A phenylalanine sits on a loop of the FeS cluster biogenesis domain-containing protein from Peptoniphilus, offering its ring to our 93-residue minibinder. Every structure and binding effect described here is inferred by computation rather than observed.

Target sequence: MSDLKINISKEALAYLKEKKERIITIDKITSKSCCGSGLPSSDVYIGPSKRRNINYSILKENNIEVFIDKELIFVDDICNIDIVKFPFTKDLVANFLDYKRLI

Starting binder: NEEEEEEEKFAKLGMKAFYIRKLEKVINYLENGEDYDHHHDFDPEKMTRDTLFEFLEYMESAYEEFKRLLSDDPELIEEMKSLLNRLKKIINQ

Folding the sequences together gives this model.
Amino acid sequence: MSDLKINISKEALAYLKEKKERIITIDKITSKSCCGSGLPSSDVYIGPSKRRNINYSILKENNIEVFIDKELIFVDDICNIDIVKFPFTKDLVANFLDYKRLI
Amino acid sequence: NEEEEEEEKFAKLGMKAFYIRKLEKVINYLENGEDYDHHHDFDPEKMTRDTLFEFLEYMESAYEEFKRLLSDDPELIEEMKSLLNRLKKIINQ
């Protein structure tokens, strides 16, 4: 799986340039909640990993260094980094996880 | 055409998981005072009844799309519906 490709949307790039940040980390989150669906998800944040002992793929795109948990699998092996805006927050996302291969 | 629908379903599950996590984070912040998300650009002064209602409307629209795509999996549908109802109660208090 060395062929993972990163696409960063224009809107996400503008956000990262505004924040003057060049590192993104994408972690795998597995819900432990009894009320959750149990589906794995990703958590995308600015900066280096805040977790230990995670095996990351390290890729570079548009002068952004992207750390991606190697357990994550994306549709067509393309990780699309985008931004979702709400009135009280702006969140980076990594689309789309390939649930057929993850489950 | 069934193959296309199954592929669309799997491609959309990632967005559903993201929305469920956002609903949980907003609810937990409102109920328990937990930090919303120190990794994201959160502005608590902009979290008002009006903007929460706007957020809820966005999530309800997404829920209707996922309900259409996932009609054969009621567990997935019920999880999001339960969170939406919980948020509605909080906003209307």

That ring is the target's F88, and the binder surrounds it with V26, F42, K46, M47, L52 and F55. The binder's second helix also covers target F86 and P87, while its first reaches across to target Y99. Each trial mutates the parent sequence, meaning the best design so far.

Trial 1 pairs L13I, where the leucine rests on target Y99, with M47F, where the methionine meets target F88. In the prediction, the pair seems not to matter for binding, and neither is kept. I13 adds target L39 and F47 still touches F88, but the binder's F42, D43 and L52 lose their contacts with that residue. Gains and losses may cancel.

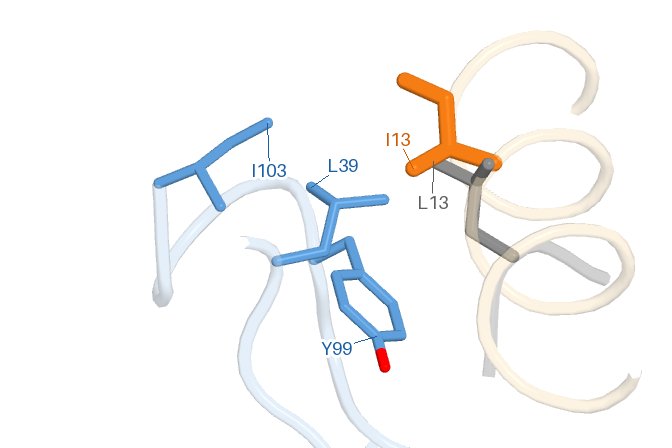
L13I beside target L39, Y99 and I103, with the old side chain gray, the new one orange and target residues blue. Dashes in these pictures mark polar contacts in a single prediction; a bond that most other predictions lack is treated as absent in the text.

Trial 2 makes E7L, replacing a first-helix glutamate that has no steady target contact. The mutation is predicted to make the binder bind better, and it joins the parent sequence. L7 has no steady contact here either, so the benefit may be indirect: nearby, binder E6 gains a salt bridge to target K100, and binder A11 meets target F96.

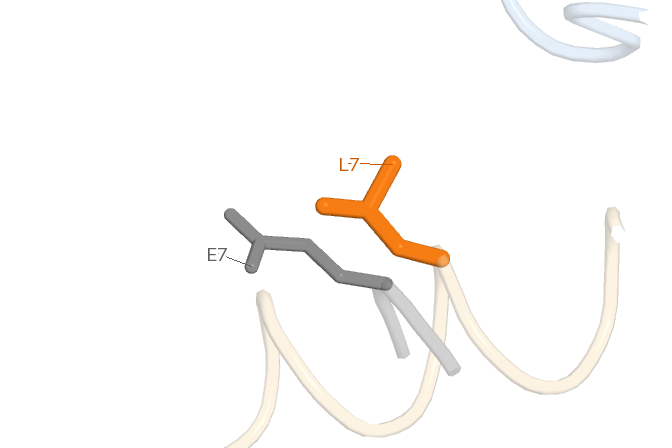
E7L, with no target residue close enough to draw.

Trial 3, F42Y, adds a hydroxyl to a loop ring lying against target F88. Modelled engagement of the target wanes, and the parent sequence stands. The tyrosine touches both F88 and T89 of the target, but binder H40 loses a hydrogen bond to the backbone of target V44. Accommodating the hydroxyl may disturb the loop.

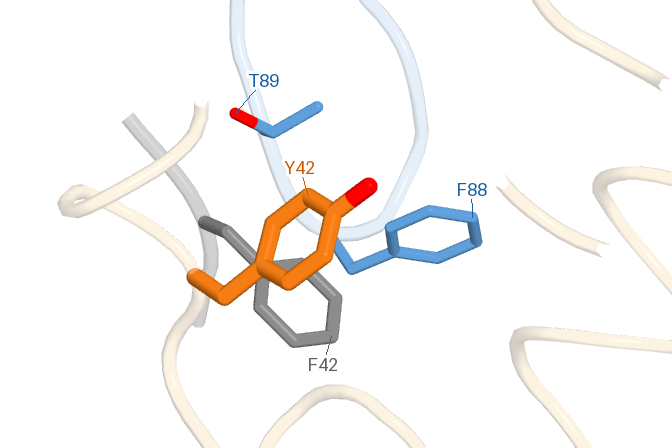
F42Y beside target F88 and T89.

Trial 4 tests Y58Q on the second helix, where the tyrosine leans on target F86. The variant is predicted to be the stronger binder and becomes the parent sequence. Glutamine keeps the F86 contact and hydrogen bonds to the backbone of target K85. Its flexible amide plausibly suits this strand well enough to offset backbone hydrogen bonds lost by the binder's D41 and D43.

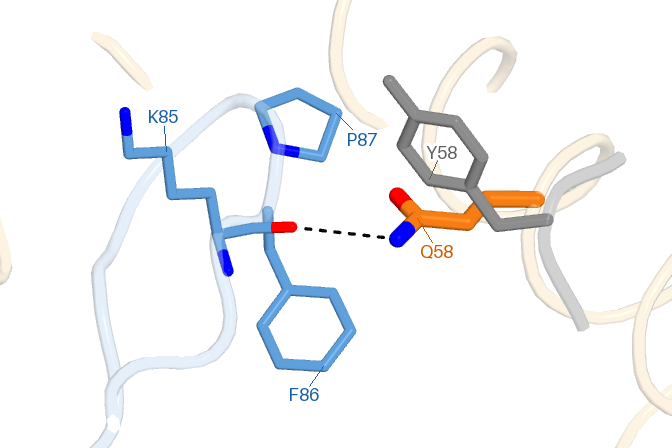
Y58Q beside target K85, F86 and P87.

Trial 5 combines L13G and Y19V in the first helix. The leucine touches target L39 and Y99, the tyrosine target F86. This variant is expected to bind far less strongly and is dropped. G13 makes a backbone hydrogen bond with target L97, but the side-chain packing at both positions disappears. Lost hydrophobic cover and glycine's tendency to loosen helices could both contribute.

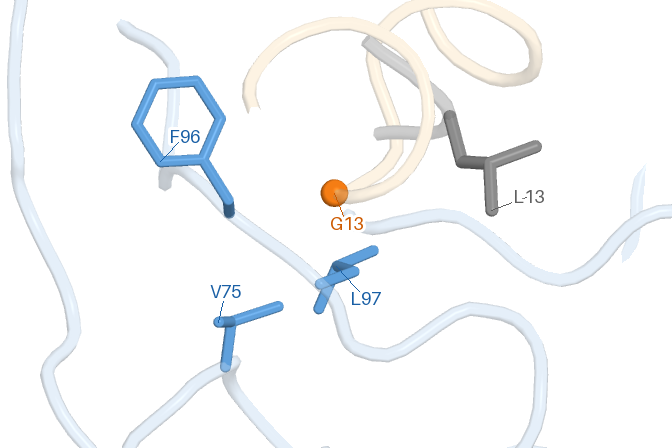
L13G near target V75, F96 and L97, with the old binder laid onto the new pose.

Trial 6 changes the same leucine with L13Y and adds R21G, at an arginine lying against target I29. This form is predicted to grip the target far less tightly, so neither mutation stays. Y13 still reaches target L39 and Y99, whereas G21 has no steady contact. Suspicion falls on the mid-helix glycine, though the pairing prevents a firm verdict.

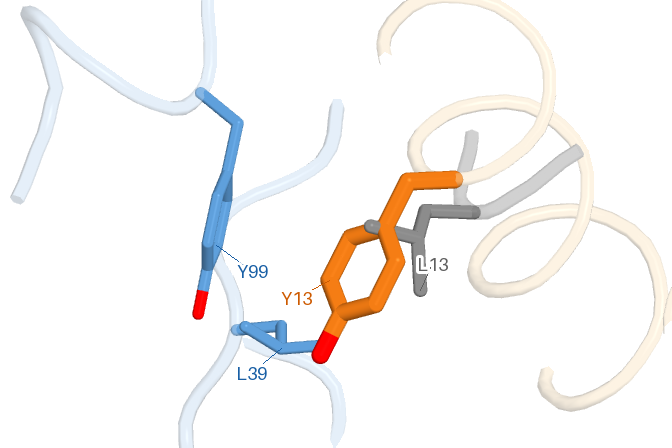
L13Y beside target L39 and Y99.

Trial 7, K25N, replaces a lysine that forms a salt bridge with target D43. Computed binding seems unaffected, and the parent sequence keeps its lysine. Asparagine finds no steady partner, suggesting that the bridge contributes little, as is common for charge pairs exposed to water.

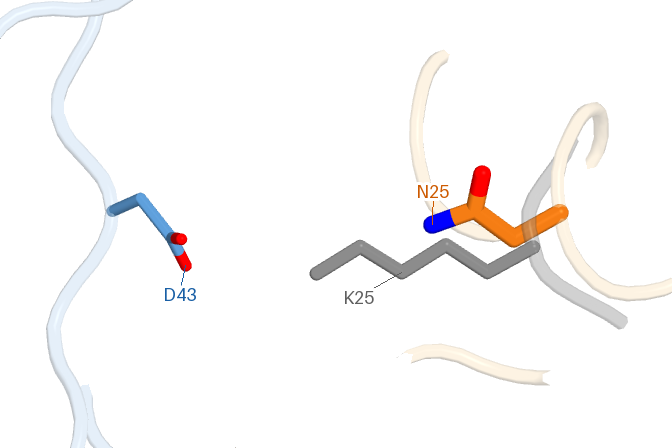
K25N beside target D43.

Trial 8 makes F18L, where the ring sits on target V84, F86, D91 and V93. The design is predicted to bind no differently, and F18 stays. Leucine retains all but D91, so a smaller hydrophobic side chain apparently covers these strands adequately.

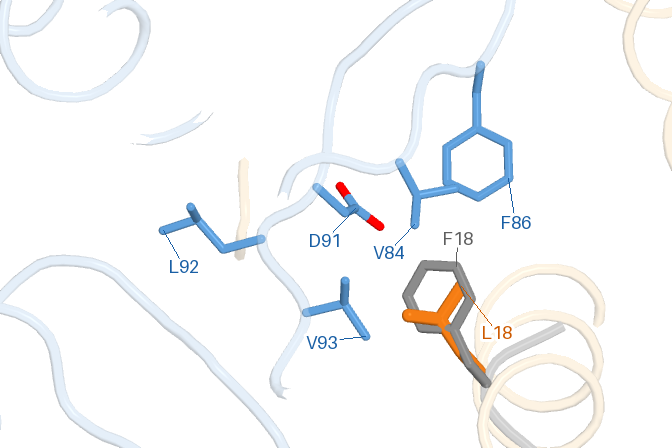
F18L among target V84, F86, D91 and V93.

Trial 9 revisits F42Y, this time with L76N. In the current parent sequence, F42 only grazes target F88 and T89, while L76 on the third helix touches target S37. Predicted engagement intensifies, and both mutations are carried forward. Y42 settles against F88 and T89, and N76 just brushes target C35 and S37. Asparagine may suit that fairly polar spot, or the tyrosine may fit better now that Y58Q is present.

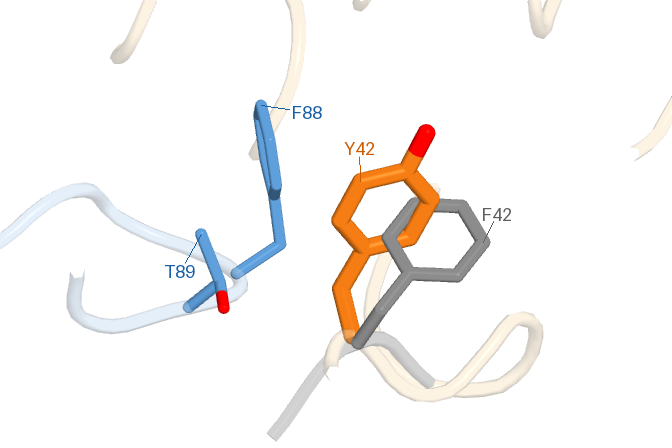
F42Y with target F88 and T89.

Trial 10, G14V, puts a side chain where glycine skims target Y99. The variant is the weaker binder in the model and is set aside. Valine does contact target L97 and Y99, so the contacts alone don't explain the loss. Its branched shape may be awkward in a helix this close to the target.

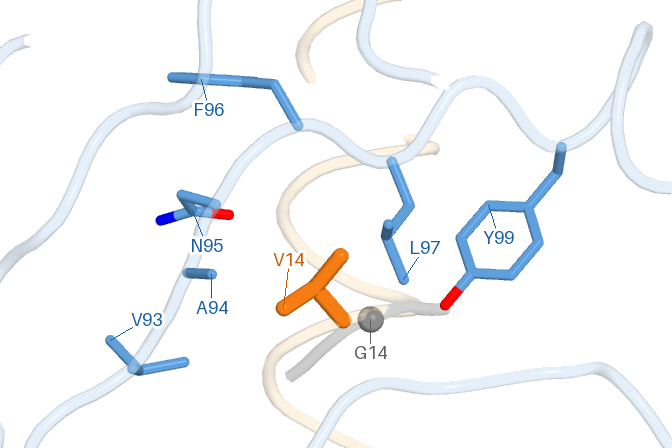
G14V near target V93, F96, L97 and Y99.

Trial 11 tries Y19R, at the tyrosine resting on target F86. The prediction is that it binds less strongly, so Y19 remains. Arginine makes no steady contact, and binder Q58 loses its hold on target K85 and F86. Valine also lost the contact here, which suggests that F86 prefers a large aromatic neighbor.

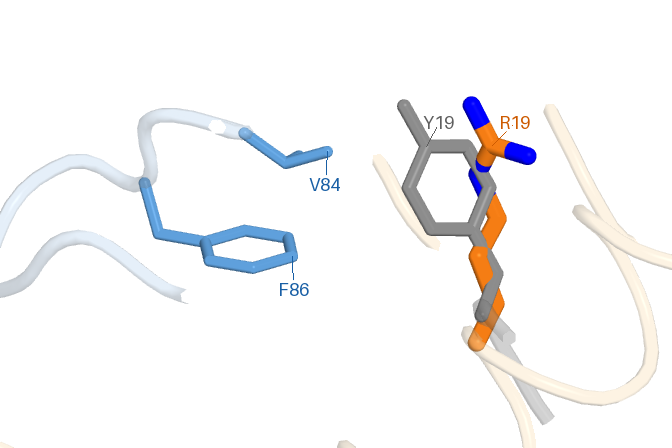
Y19R beside target V84 and F86.

Trial 12 couples F18I, on the patch around target V84, F86 and V93, with D41S, at a loop aspartate hydrogen bonded to target Y15. This form is expected to grip about as tightly and is not adopted. I18 keeps only V93, and S41 has no steady contact. Binder M15 picks up target V84, perhaps compensating in part.

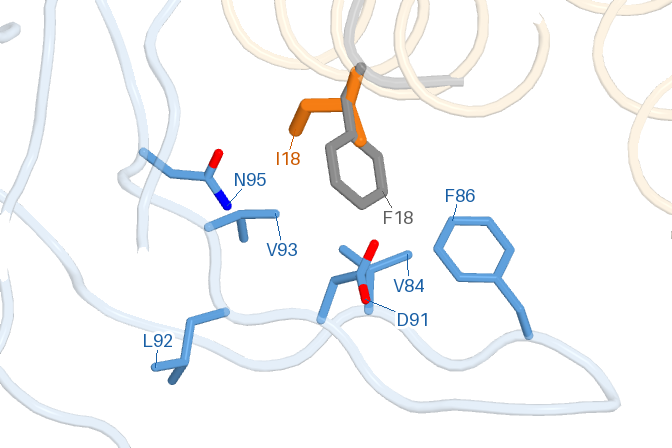
F18I among target V84, F86, D91 and V93.

Trial 13 introduces E2Y and A11Y. The glutamate has no steady partner, while the alanine touches target F96. Together they seem to help predicted binding, and both enter the parent sequence. Y2 lies against target V75, D98 and K100 and hydrogen bonds to D98, while Y11 covers target N95 and F96. A ring with a polar tip plausibly suits this mixed surface, though either mutation could supply the gain.

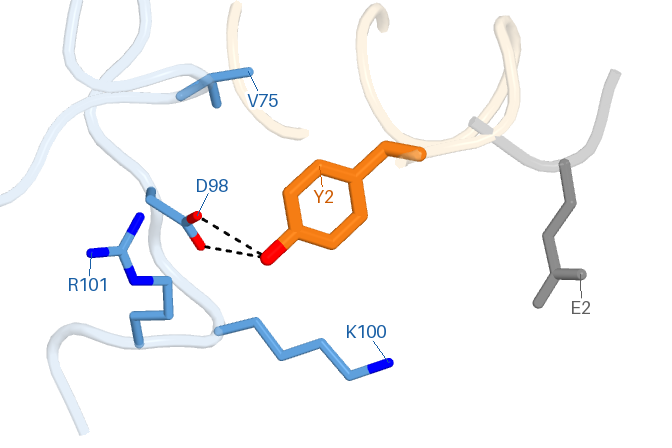
E2Y near target V75, D98, K100 and R101, with the old binder laid onto the new pose.

Trial 14 joins K22Q with V26I. The lysine touches target F86 and forms a salt bridge with target D91, and the valine meets target F88. The pair leaves computed binding about the same and is not kept. Q22 retains F86 and hydrogen bonds to D91, while I26 stays on F88. Binder K25 switches its bridge from target D43 to D91, possibly standing in for the lost charge.

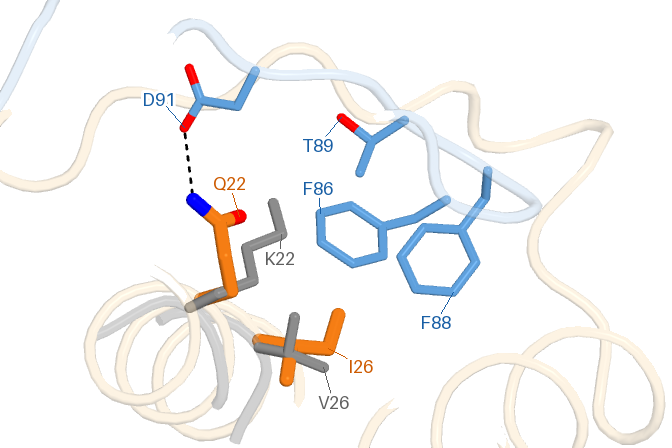
K22Q and V26I beside target F86, F88, T89 and D91.

Trial 15 makes E75D and N85E, at third-helix positions without steady target contacts. Modelled engagement persists essentially unchanged, and so the parent sequence stands. D75 merely brushes target C35 and G36, and E85 finds no partner. Both probably lie too far toward the margins to matter.

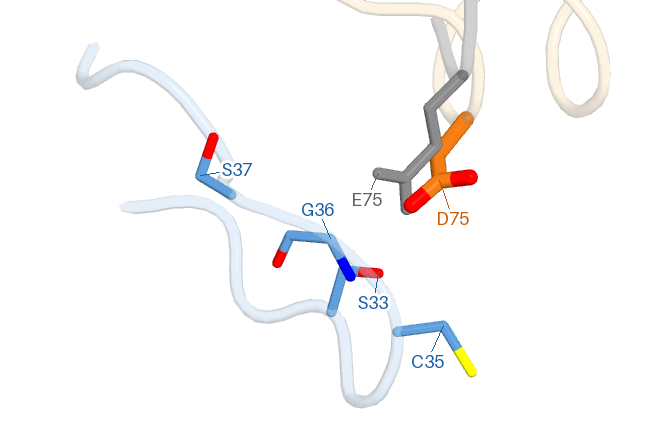
E75D near target S33, C35, G36 and S37.

Trial 16, A17L, enlarges an alanine that scarcely reaches target S41. The variant is predicted to be neither stronger nor weaker, and A17 stays. Leucine makes fuller contact with S41 and adds target Y99, but the contacts don't reveal why this brings no benefit.

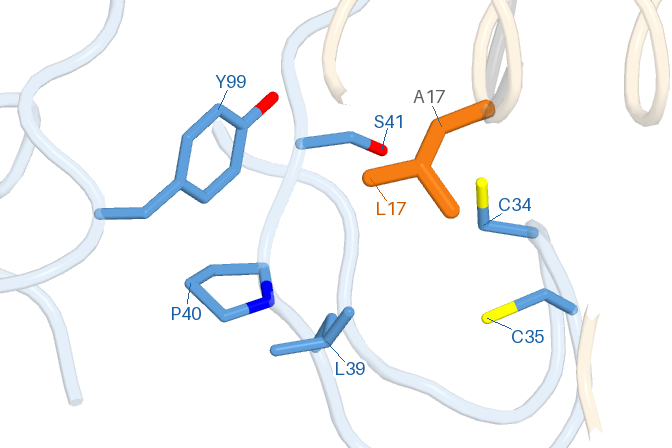
A17L near target L39, P40, S41 and Y99.

The best design overall comes from trial 13 and carries E2Y, E7L, A11Y, F42Y, Y58Q and L76N. It is predicted to bind far better than the starting binder, with a confidently modelled interface.

Final binder: NYEEEELEKFYKLGMKAFYIRKLEKVINYLENGEDYDHHHDYDPEKMTRDTLFEFLEQMESAYEEFKRLLSDDPENIEEMKSLLNRLKKIINQ

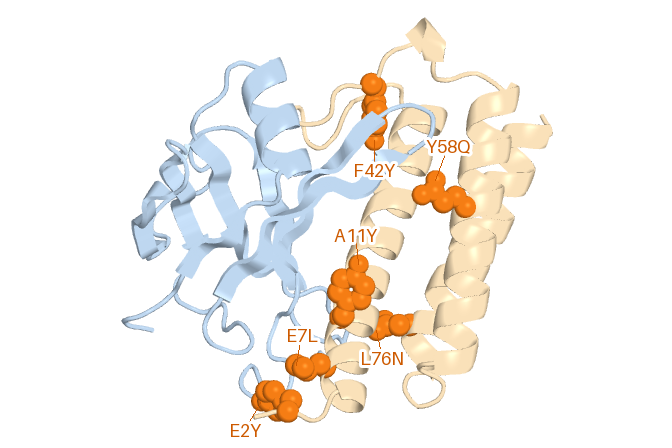
The final complex, with the target pale blue, the binder pale orange and side chains that differ from the start as orange spheres.

What does this target want? The predictions favor hydrophobic cover over its F86, P87 and F88, supplied by the binder's Y19, V26, Y42, M47, L52, F55 and M59, with a glutamine at 58 to reach the neighboring target backbone. Around the target's V75 and F96 to K100, they favor the binder's L7, F10 and L13, along with tyrosines at 2 and 11, tested only as a pair. Binder position 18 accepts leucine as well as phenylalanine. The salt bridges from binder K22 and K25 each look replaceable, and Y42 is favored only in a design that also has Q58 and N76.

The predictions argue against replacing the binder's aromatic ring at 19 or putting valine at 14. They also warn against glycine in place of L13 or R21, each part of a pair with a large predicted loss. Extra contact alone does not ensure a gain, so the safer course is to preserve the first helix and its packing, then match side chains to the polar and hydrophobic surface around it.